Q: The target is bacterial thioredoxin, at a site marked by an exposed tryptophan just ahead of its pair of cysteines. The binder is a helical minibinder of 70 residues.

Target: MFTEVNESNFTSEVINADSTVLVDFWAPWCGPCRMQTPILEALSKEVNGTVKIVKLNTDENNQTALQYGIRSIPTLIIFKNGKETERMIGVQSAEVLKSKLQ

Starting binder: NKEVVNALASAVMEGLGEPDDLVAEALRMAGSKEAFLRELERRARIYEKISERAGRAFSLMVSLARRLMQ

This is the structural model for those sequences.
């Protein structure tokens, strides 16, 4: 299970994080979003703690989703040193994610 | 009621039945029909901006729920 980030802790968990952060913008009712979770679990084992993976529930955190221009879910954003470096729309394979996290 | 709305939204988005039948079933399962409707309305406003497809689906669910509650 991944850490859920919200509007009160996004800065500390994502922007000020010491490591690369992968943020999954999702919702519980979203079938493709639910498909993304086991892929992230497998990826987490391969990266062995070098990447912080967190999830943001858009039902509960719509202001942050709007701030980052989310127009569909799932959307995955990679942050390095607090800066967005990659944005991917839709379900992504572990292979694609690994290539972007390097 | 969030769990009932989540199940309804998933079913509607996946095409698992006619939307009016699905909404009717969700209304029977809701602890409060008024709270259920308010949550649907909240979701419709959110996804109008975040996802047009989801926004349209929640708006349809709102319309159906209002009609069935008459």
């Amino acid at each position: 299970m991944f850490t859920e980030v919200n509007e009160s802790n996004f800065t500390s968990e994502v922007i000020n994080a010491d490591s690369t952060v992968l943020v999954d913008f999702w919702a519980p009712w979203c079938g493709p979003c639910r498909m993304q979770t086991p892929i992230l679990e497998a990826l987490s084992k391969e990266v062995n703690g070098t990447v912080k993976i967190v999830k943001l529930n858009t039902d509960e955190n719509n202001q942050t989703a709007l701030q980052y221009g989310i127009r569909s879910i799932p959307t995955l954003i990679i942050f390095k040193n607090g800066k967005e470096t990659e944005r991917m729309i839709g379900v992504q394979s572990a292979e694609v994610l690994k290539s972007k996290l390097q | 009621n969030k769990e009932v709305v989540n199940a309804l939204a998933s079913a509607v988005m996946e095409g698992l039945g006619e939307p009016d039948d699905l909404v009717a079933e969700a209304l029977r399962m809701a602890g409060s029909k008024e709270a259920f409707l308010r949550e649907l309305e909240r979701r419709a406003r959110i996804y109008e901006k975040i996802s047009e497809r989801a926004g349209r689906a929640f708006s349809l669910m709102v319309s159906l729920a209002r009609r069935l509650m008459q």

How are swaps in the binder judged?

A: Each mutant is compared with the parent, the best design so far. All structures and effects come from a model's assessment of the interface, so they are computed, not measured.

Q: What happens with asparagine 6 to tyrosine, serine 10 to leucine and serine 51 to glutamine together?

A: In the parent, Asn6 rests against target Pro28, Ser10 meets target Trp29, and Ser51 grazes target Arg71 and Ser72. The mutant is predicted to bind far more weakly. The model cannot place it reliably. The larger side chains may crowd the interface, but no single swap can be blamed.

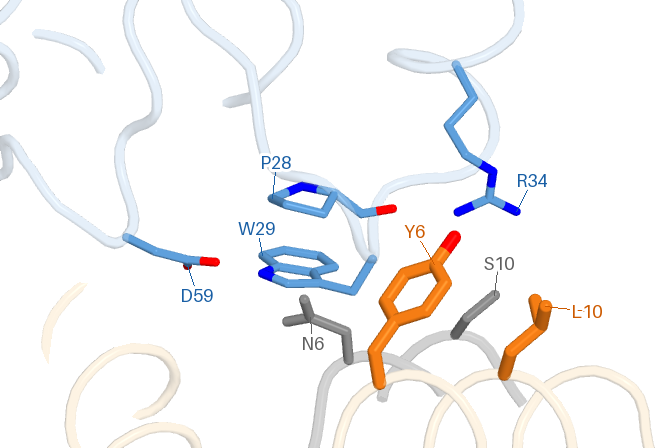
Serine 10 to leucine and asparagine 6 to tyrosine, laid onto the parent's pose, with old side chains gray, new ones orange, and target Pro28, Trp29, Arg34 and Asp59 blue. Dashes in these pictures mark polar contacts in a single prediction; some don't hold up in repeat predictions, and the text doesn't count them.

Q: And glutamate 14 to aspartate?

A: Glu14, in the binder's first helix, forms a salt bridge with target Arg34. Predicted binding is reduced. Aspartate keeps the bridge, so the contacts do not explain the loss.

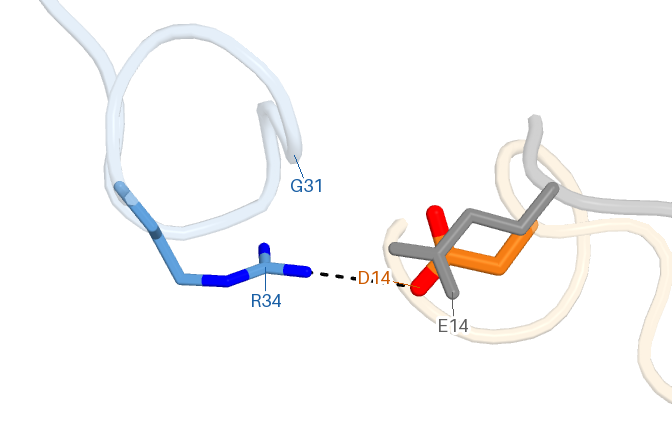
Glutamate 14 to aspartate, beside target Gly31 and Arg34.

Q: What about tyrosine 47 to glutamate?

A: From the third helix, Tyr47 lies against target Trp29, Thr58 and Asp59, hydrogen bonding to Thr58 and to both the side chain and backbone of Asp59. By the model, this mutant is much less likely to bind. No dependable pose emerges. Glutamate removes the ring and brings negative charge toward Asp59, and both probably hurt.

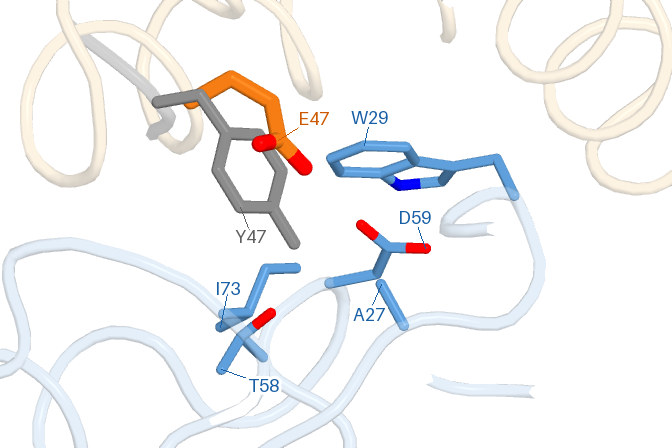
Tyrosine 47 to glutamate, laid onto the parent's pose near target Trp29, Thr58 and Asp59.

Q: How does asparagine 6 to isoleucine fare?

A: Asn6 touches target Pro28 from the first helix. The mutant is predicted to bind more weakly. Isoleucine reaches target Trp29 as well as Pro28, and binder Ile50 gains contact with target Ala65 and a backbone hydrogen bond with target Arg71. These gains leave the decline unexplained.

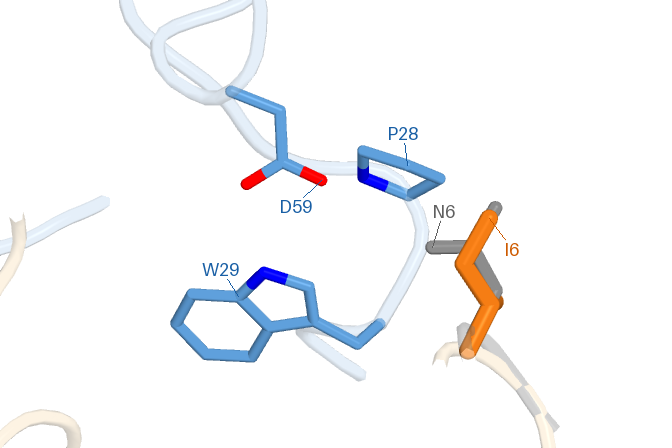
Asparagine 6 to isoleucine, with target Pro28, Trp29 and Asp59.

Q: And arginine 43 to lysine?

A: Arg43, in the third helix, leans on target Asp59 and forms a salt bridge with it. Predicted binding is improved, and this mutant becomes the parent. Lysine keeps the bridge and lies against target Trp29. Binder Ile50 gains contact with target Ala65 and a backbone bond to target Arg71, while binder Tyr47 loses its packing against Asp59 but keeps its hydrogen bonds. The slimmer lysine may fit better between the ring and the acid.

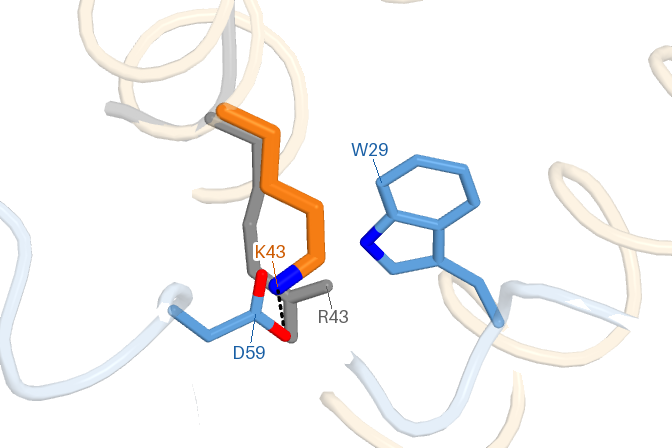
Arginine 43 to lysine, with target Trp29 and Asp59.

Q: What does glutamate 14 to aspartate do in this parent?

A: Glu14 still pairs with target Arg34. This time predicted binding is essentially unchanged, and the parent stays. The bridge again survives, so the cost of the shorter side chain seems to depend on the rest of the design.

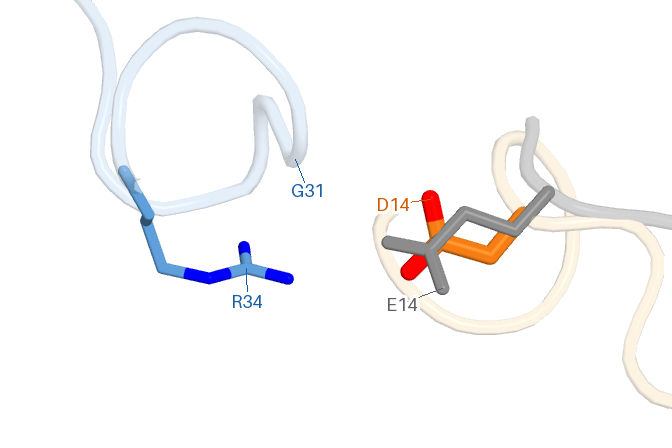
Glutamate 14 to aspartate, near target Gly31 and Arg34.

Q: What about lysine 43 to tyrosine, isoleucine 46 to arginine and tyrosine 47 to tryptophan?

A: Lys43 touches target Trp29 and Asp59, Ile46 sits against target Asp59 and Asn62, and Tyr47 engages target Trp29, Thr58 and Asp59. Predicted binding falls sharply. The model finds no convincing arrangement. Enlarging these neighbours on one helix face plausibly overfills the site, though their effects cannot be separated.

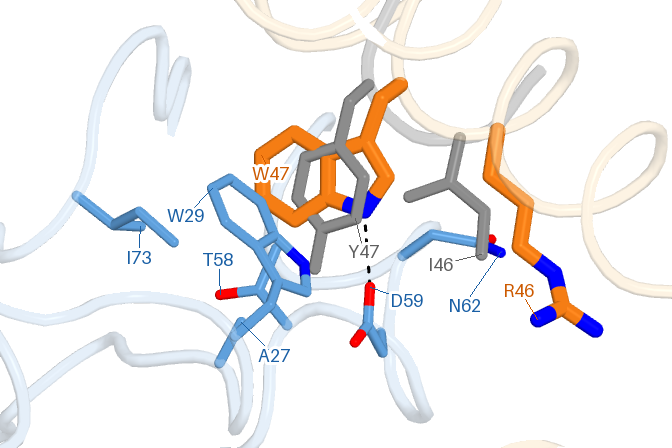
Tyrosine 47 to tryptophan and isoleucine 46 to arginine, with target Trp29, Thr58, Asp59 and Asn62.

Q: And serine 10 to aspartate, arginine 42 to glutamate and tyrosine 47 to arginine?

A: In this parent, Ser10 hydrogen bonds to target Arg34. Arg42 bonds to the backbone of target Asp59 and pairs with target Glu60, while Tyr47 holds its place by target Trp29, Thr58 and Asp59. The mutant is far less likely to bind, by the model. Its pose is uncertain. An acid facing Glu60 and the missing tyrosine ring are both possible causes.

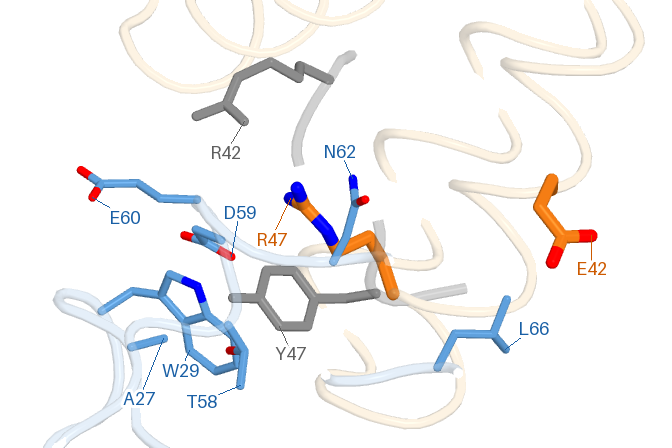
Tyrosine 47 to arginine and arginine 42 to glutamate, with target Trp29, Thr58, Asp59 and Glu60.

Q: What does arginine 42 to asparagine do alone?

A: Arg42 reaches from the third helix to target Glu60 and the Asp59 backbone. The swap reduces predicted binding. Asparagine makes no lasting contact with the target, although binder Asn6 now meets target Trp29 and binder Lys43 settles against Asp59. Arginine's length and positive charge probably suit this acidic loop.

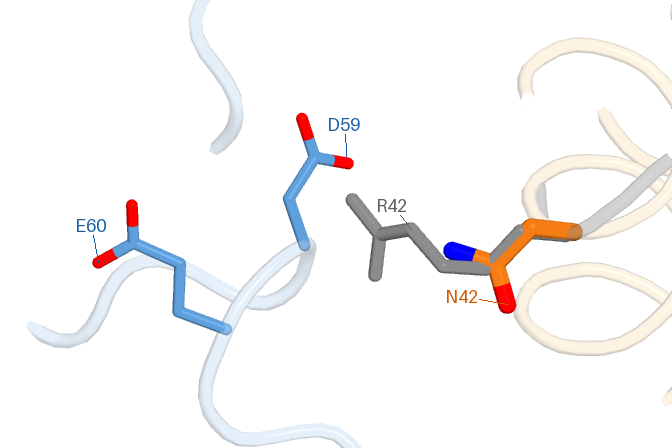
Arginine 42 to asparagine, with target Asp59 and Glu60.

Q: How about tyrosine 47 to histidine, serine 51 to aspartate and leucine 68 to lysine?

A: Tyr47 contacts target Trp29, Thr58 and Asp59, Ser51 only brushes target Arg71 and Ser72, and Leu68 has no regular target partner. This mutant is predicted to bind much more weakly. Histidine keeps Trp29 and a hydrogen bond to Asp59, but loses Thr58 and the Asp59 backbone. Asp51 meets target Ser72 and Ile73, bonding to the latter's backbone, and Lys68 stays out of contact. The losses at position 47 are a plausible cause, but are not isolated.

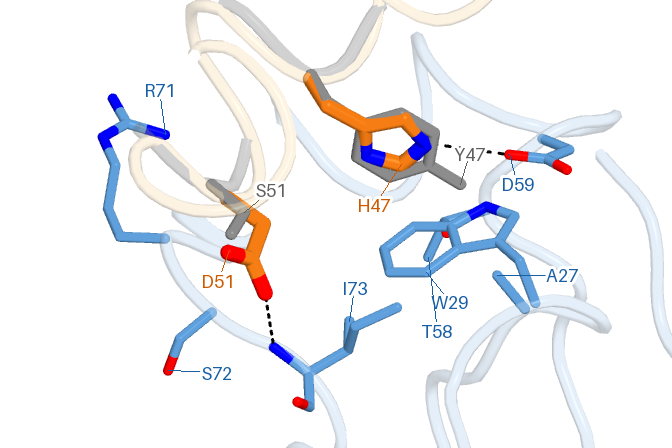
Tyrosine 47 to histidine and serine 51 to aspartate, with target Trp29, Thr58, Asp59, Ser72 and Ile73.

Q: And arginine 53 to serine?

A: Arg53, in the fourth helix, has no consistent contact with the target. Predicted binding is about the same, so the parent stays. Serine makes none either, which probably explains the indifference.

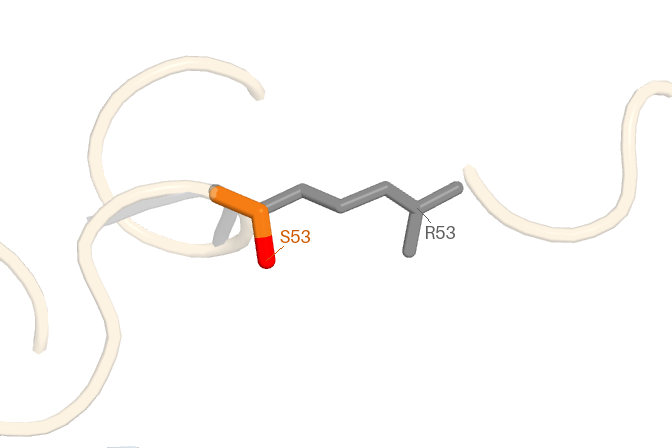
Arginine 53 to serine, with no target residue near enough to draw.

Q: What happens with alanine 54 to glycine?

A: Ala54 sets its methyl group against target Trp29 from the fourth helix. By the model, the mutant is less likely to bind. Glycine hardly reaches the ring, and binder Arg42 loses its bridge to target Glu60, though binder Lys43 gains packing against target Asp59. The methyl likely fills a small space, and glycine may also loosen the helix.

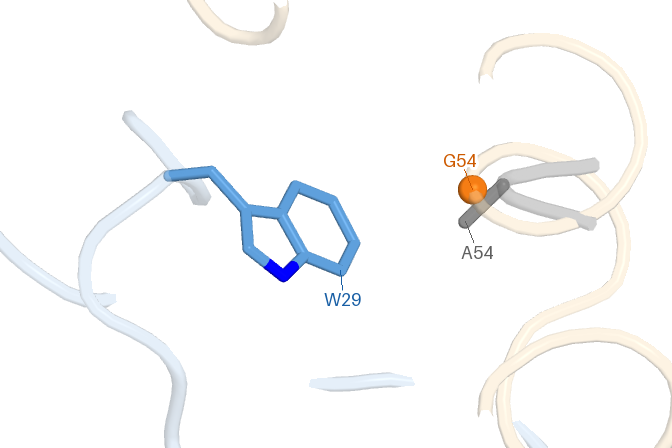
Alanine 54 to glycine, beside target Trp29.

Q: What about methionine 29 to arginine, serine 51 to aspartate and arginine 53 to serine?

A: Binder Met29, in the second helix, and Arg53 lack stable target contacts, while Ser51 skims target Arg71 and Ser72 from a loop. The mutant is predicted to bind more tightly and becomes the parent. Asp51 rests against Ser72 and hydrogen bonds to the backbone of target Ile73, while binder Arg29 and Ser53 remain out of contact. A carboxylate accepting a bond from a backbone amide is an appealing explanation, especially as the swap at 53 is neutral alone. Still, no mutant isolates Asp51.

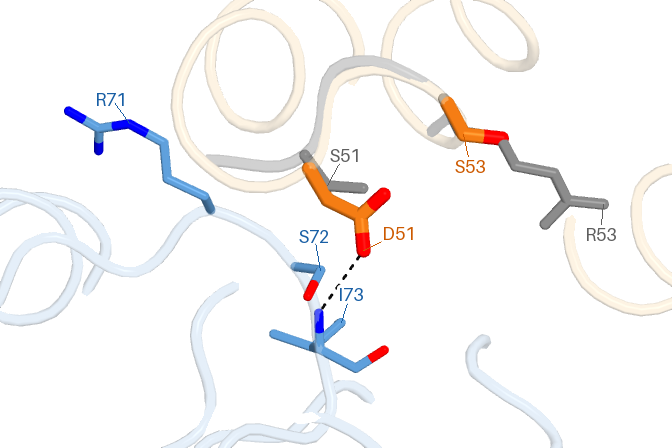
Serine 51 to aspartate and arginine 53 to serine, with target Arg71, Ser72 and Ile73.

Q: And methionine 13 to arginine?

A: Met13 lies against target Trp29 from the first helix. Predicted binding holds steady, and the swap is not kept. Arginine also touches the ring, so its long side chain may stand in for methionine's.

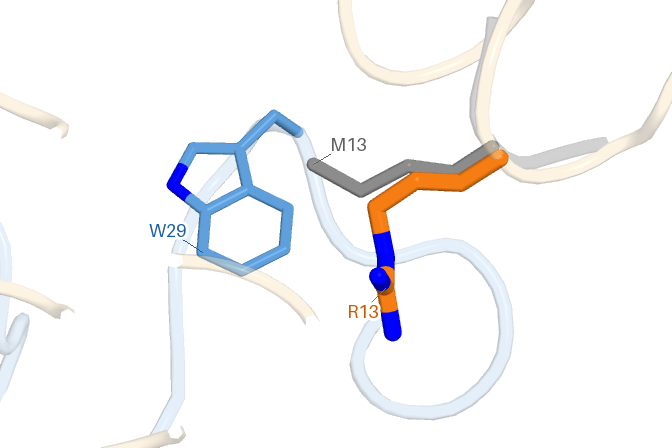
Methionine 13 to arginine, beside target Trp29.

Q: How do tyrosine 47 to histidine, lysine 49 to glutamate and isoleucine 50 to leucine fare?

A: Tyr47 engages target Trp29, Thr58 and Asp59, and Lys49 touches target Leu66. Ile50 nestles among target Ala65, Leu66 and Ile70, with a backbone bond to target Ser72. Predicted binding is greatly reduced. Leucine keeps those contacts and adds target Asn62, while Glu49 trades Leu66 for a backbone hydrogen bond with target Arg71. Histidine again loses Thr58 and the Asp59 backbone, which makes it a suspect, though the other swaps may contribute.

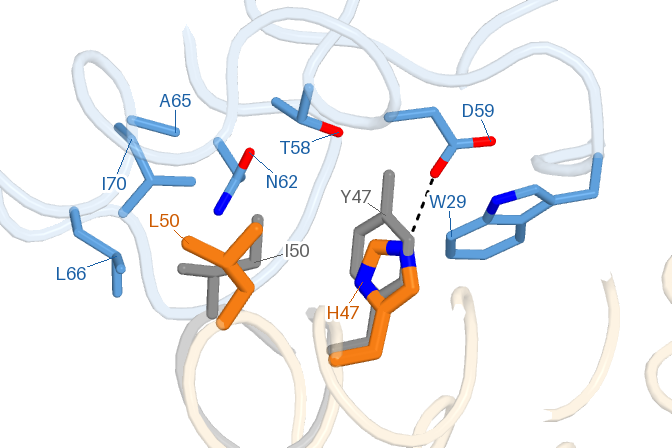
Isoleucine 50 to leucine and tyrosine 47 to histidine, with target Trp29, Thr58, Asp59, Ala65, Leu66 and Ile70.

Q: What about alanine 54 to tryptophan?

A: Ala54 sits against target Trp29. The mutant is predicted to bind more weakly. The new ring still touches Trp29, and binder Met13 gains contacts with target Cys30 and Pro32, so the bulk may shift the binder's seating. Together with the glycine result, this suggests a space sized for a small side chain.

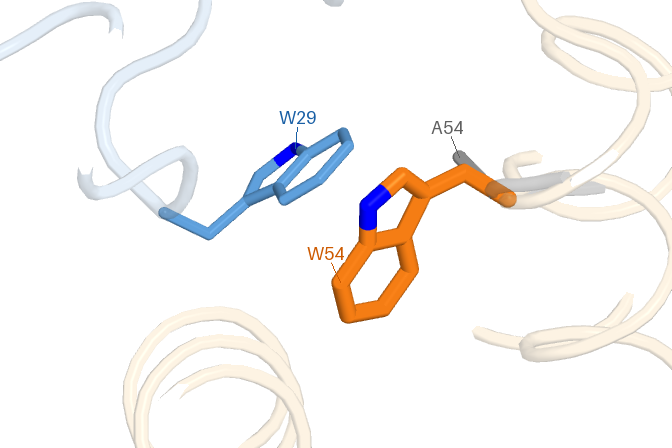
Alanine 54 to tryptophan, beside target Trp29.

Q: And glutamate 14 to alanine?

A: Glu14 forms its salt bridge with target Arg34. Predicted binding is effectively unchanged, and the parent stays. Alanine has no persistent target contact, so the bridge apparently adds little in this parent.

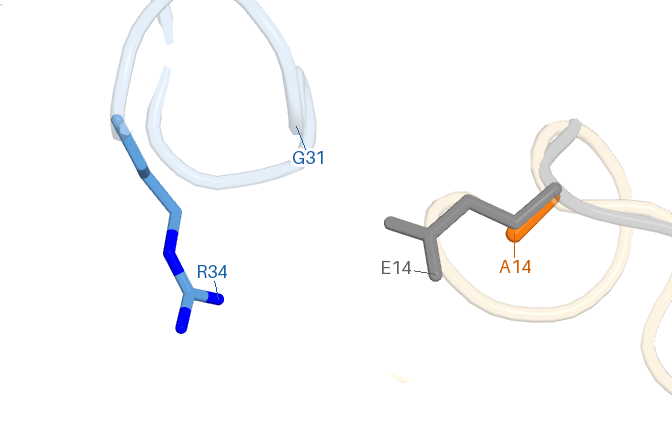
Glutamate 14 to alanine, with target Gly31 and Arg34.

Q: What does phenylalanine 58 to tyrosine do?

A: Phe58 meets target Trp29 from the fourth helix. The model makes this mutant less likely to bind. Tyrosine keeps that contact, but binder Lys43 shifts its packing from Trp29 to target Asp59. The added hydroxyl may disturb the close fit around the tryptophan.

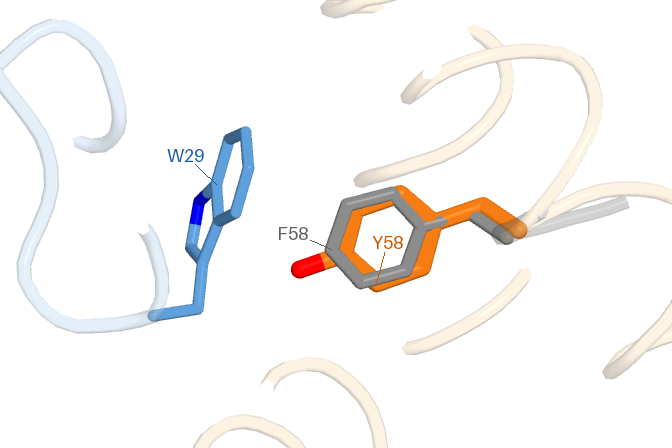
Phenylalanine 58 to tyrosine, beside target Trp29.

Q: Which design comes out best overall?

A: The current parent, which carries arginine 43 to lysine along with methionine 29 to arginine, serine 51 to aspartate and arginine 53 to serine. It is predicted to bind far more tightly than the start, and the model is confident in its interface.

Final binder: NKEVVNALASAVMEGLGEPDDLVAEALRRAGSKEAFLRELERKARIYEKIDESAGRAFSLMVSLARRLMQ

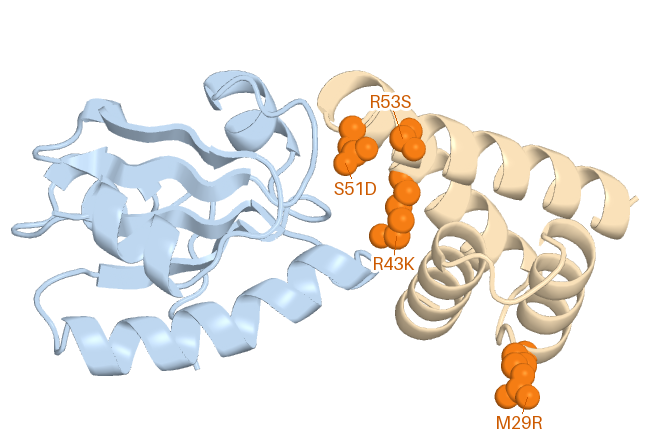
The final complex, with the target pale blue, the binder pale orange, and side chains that differ from the start as orange spheres.

Q: So what does this target want from a binder?

A: The predictions favor a snug enclosure of target Trp29, formed by binder Asn6, Ala9, Met13, Lys43, Tyr47, Ala54 and Phe58. They prefer alanine at 54, phenylalanine over tyrosine at 58 and asparagine over isoleucine at 6, while 13 accepts either methionine or arginine.

For the target's acidic loop, Thr58 to Glu60, they favor tyrosine at binder position 47, offering both a ring and hydrogen bonds, with a long, positive arginine at 42 and lysine at 43. Binder Ile50 covers the nonpolar patch around target Leu66, and aspartate at 51 may help by bonding to the target's Ile73 backbone. Binder position 53 tolerates serine, and 14 tolerates substitution in the later parents.

The predictions argue against replacing binder Tyr47, putting negative charge toward the acidic loop, shortening Arg42, and either hollowing out or overfilling the space beside the target's tryptophan.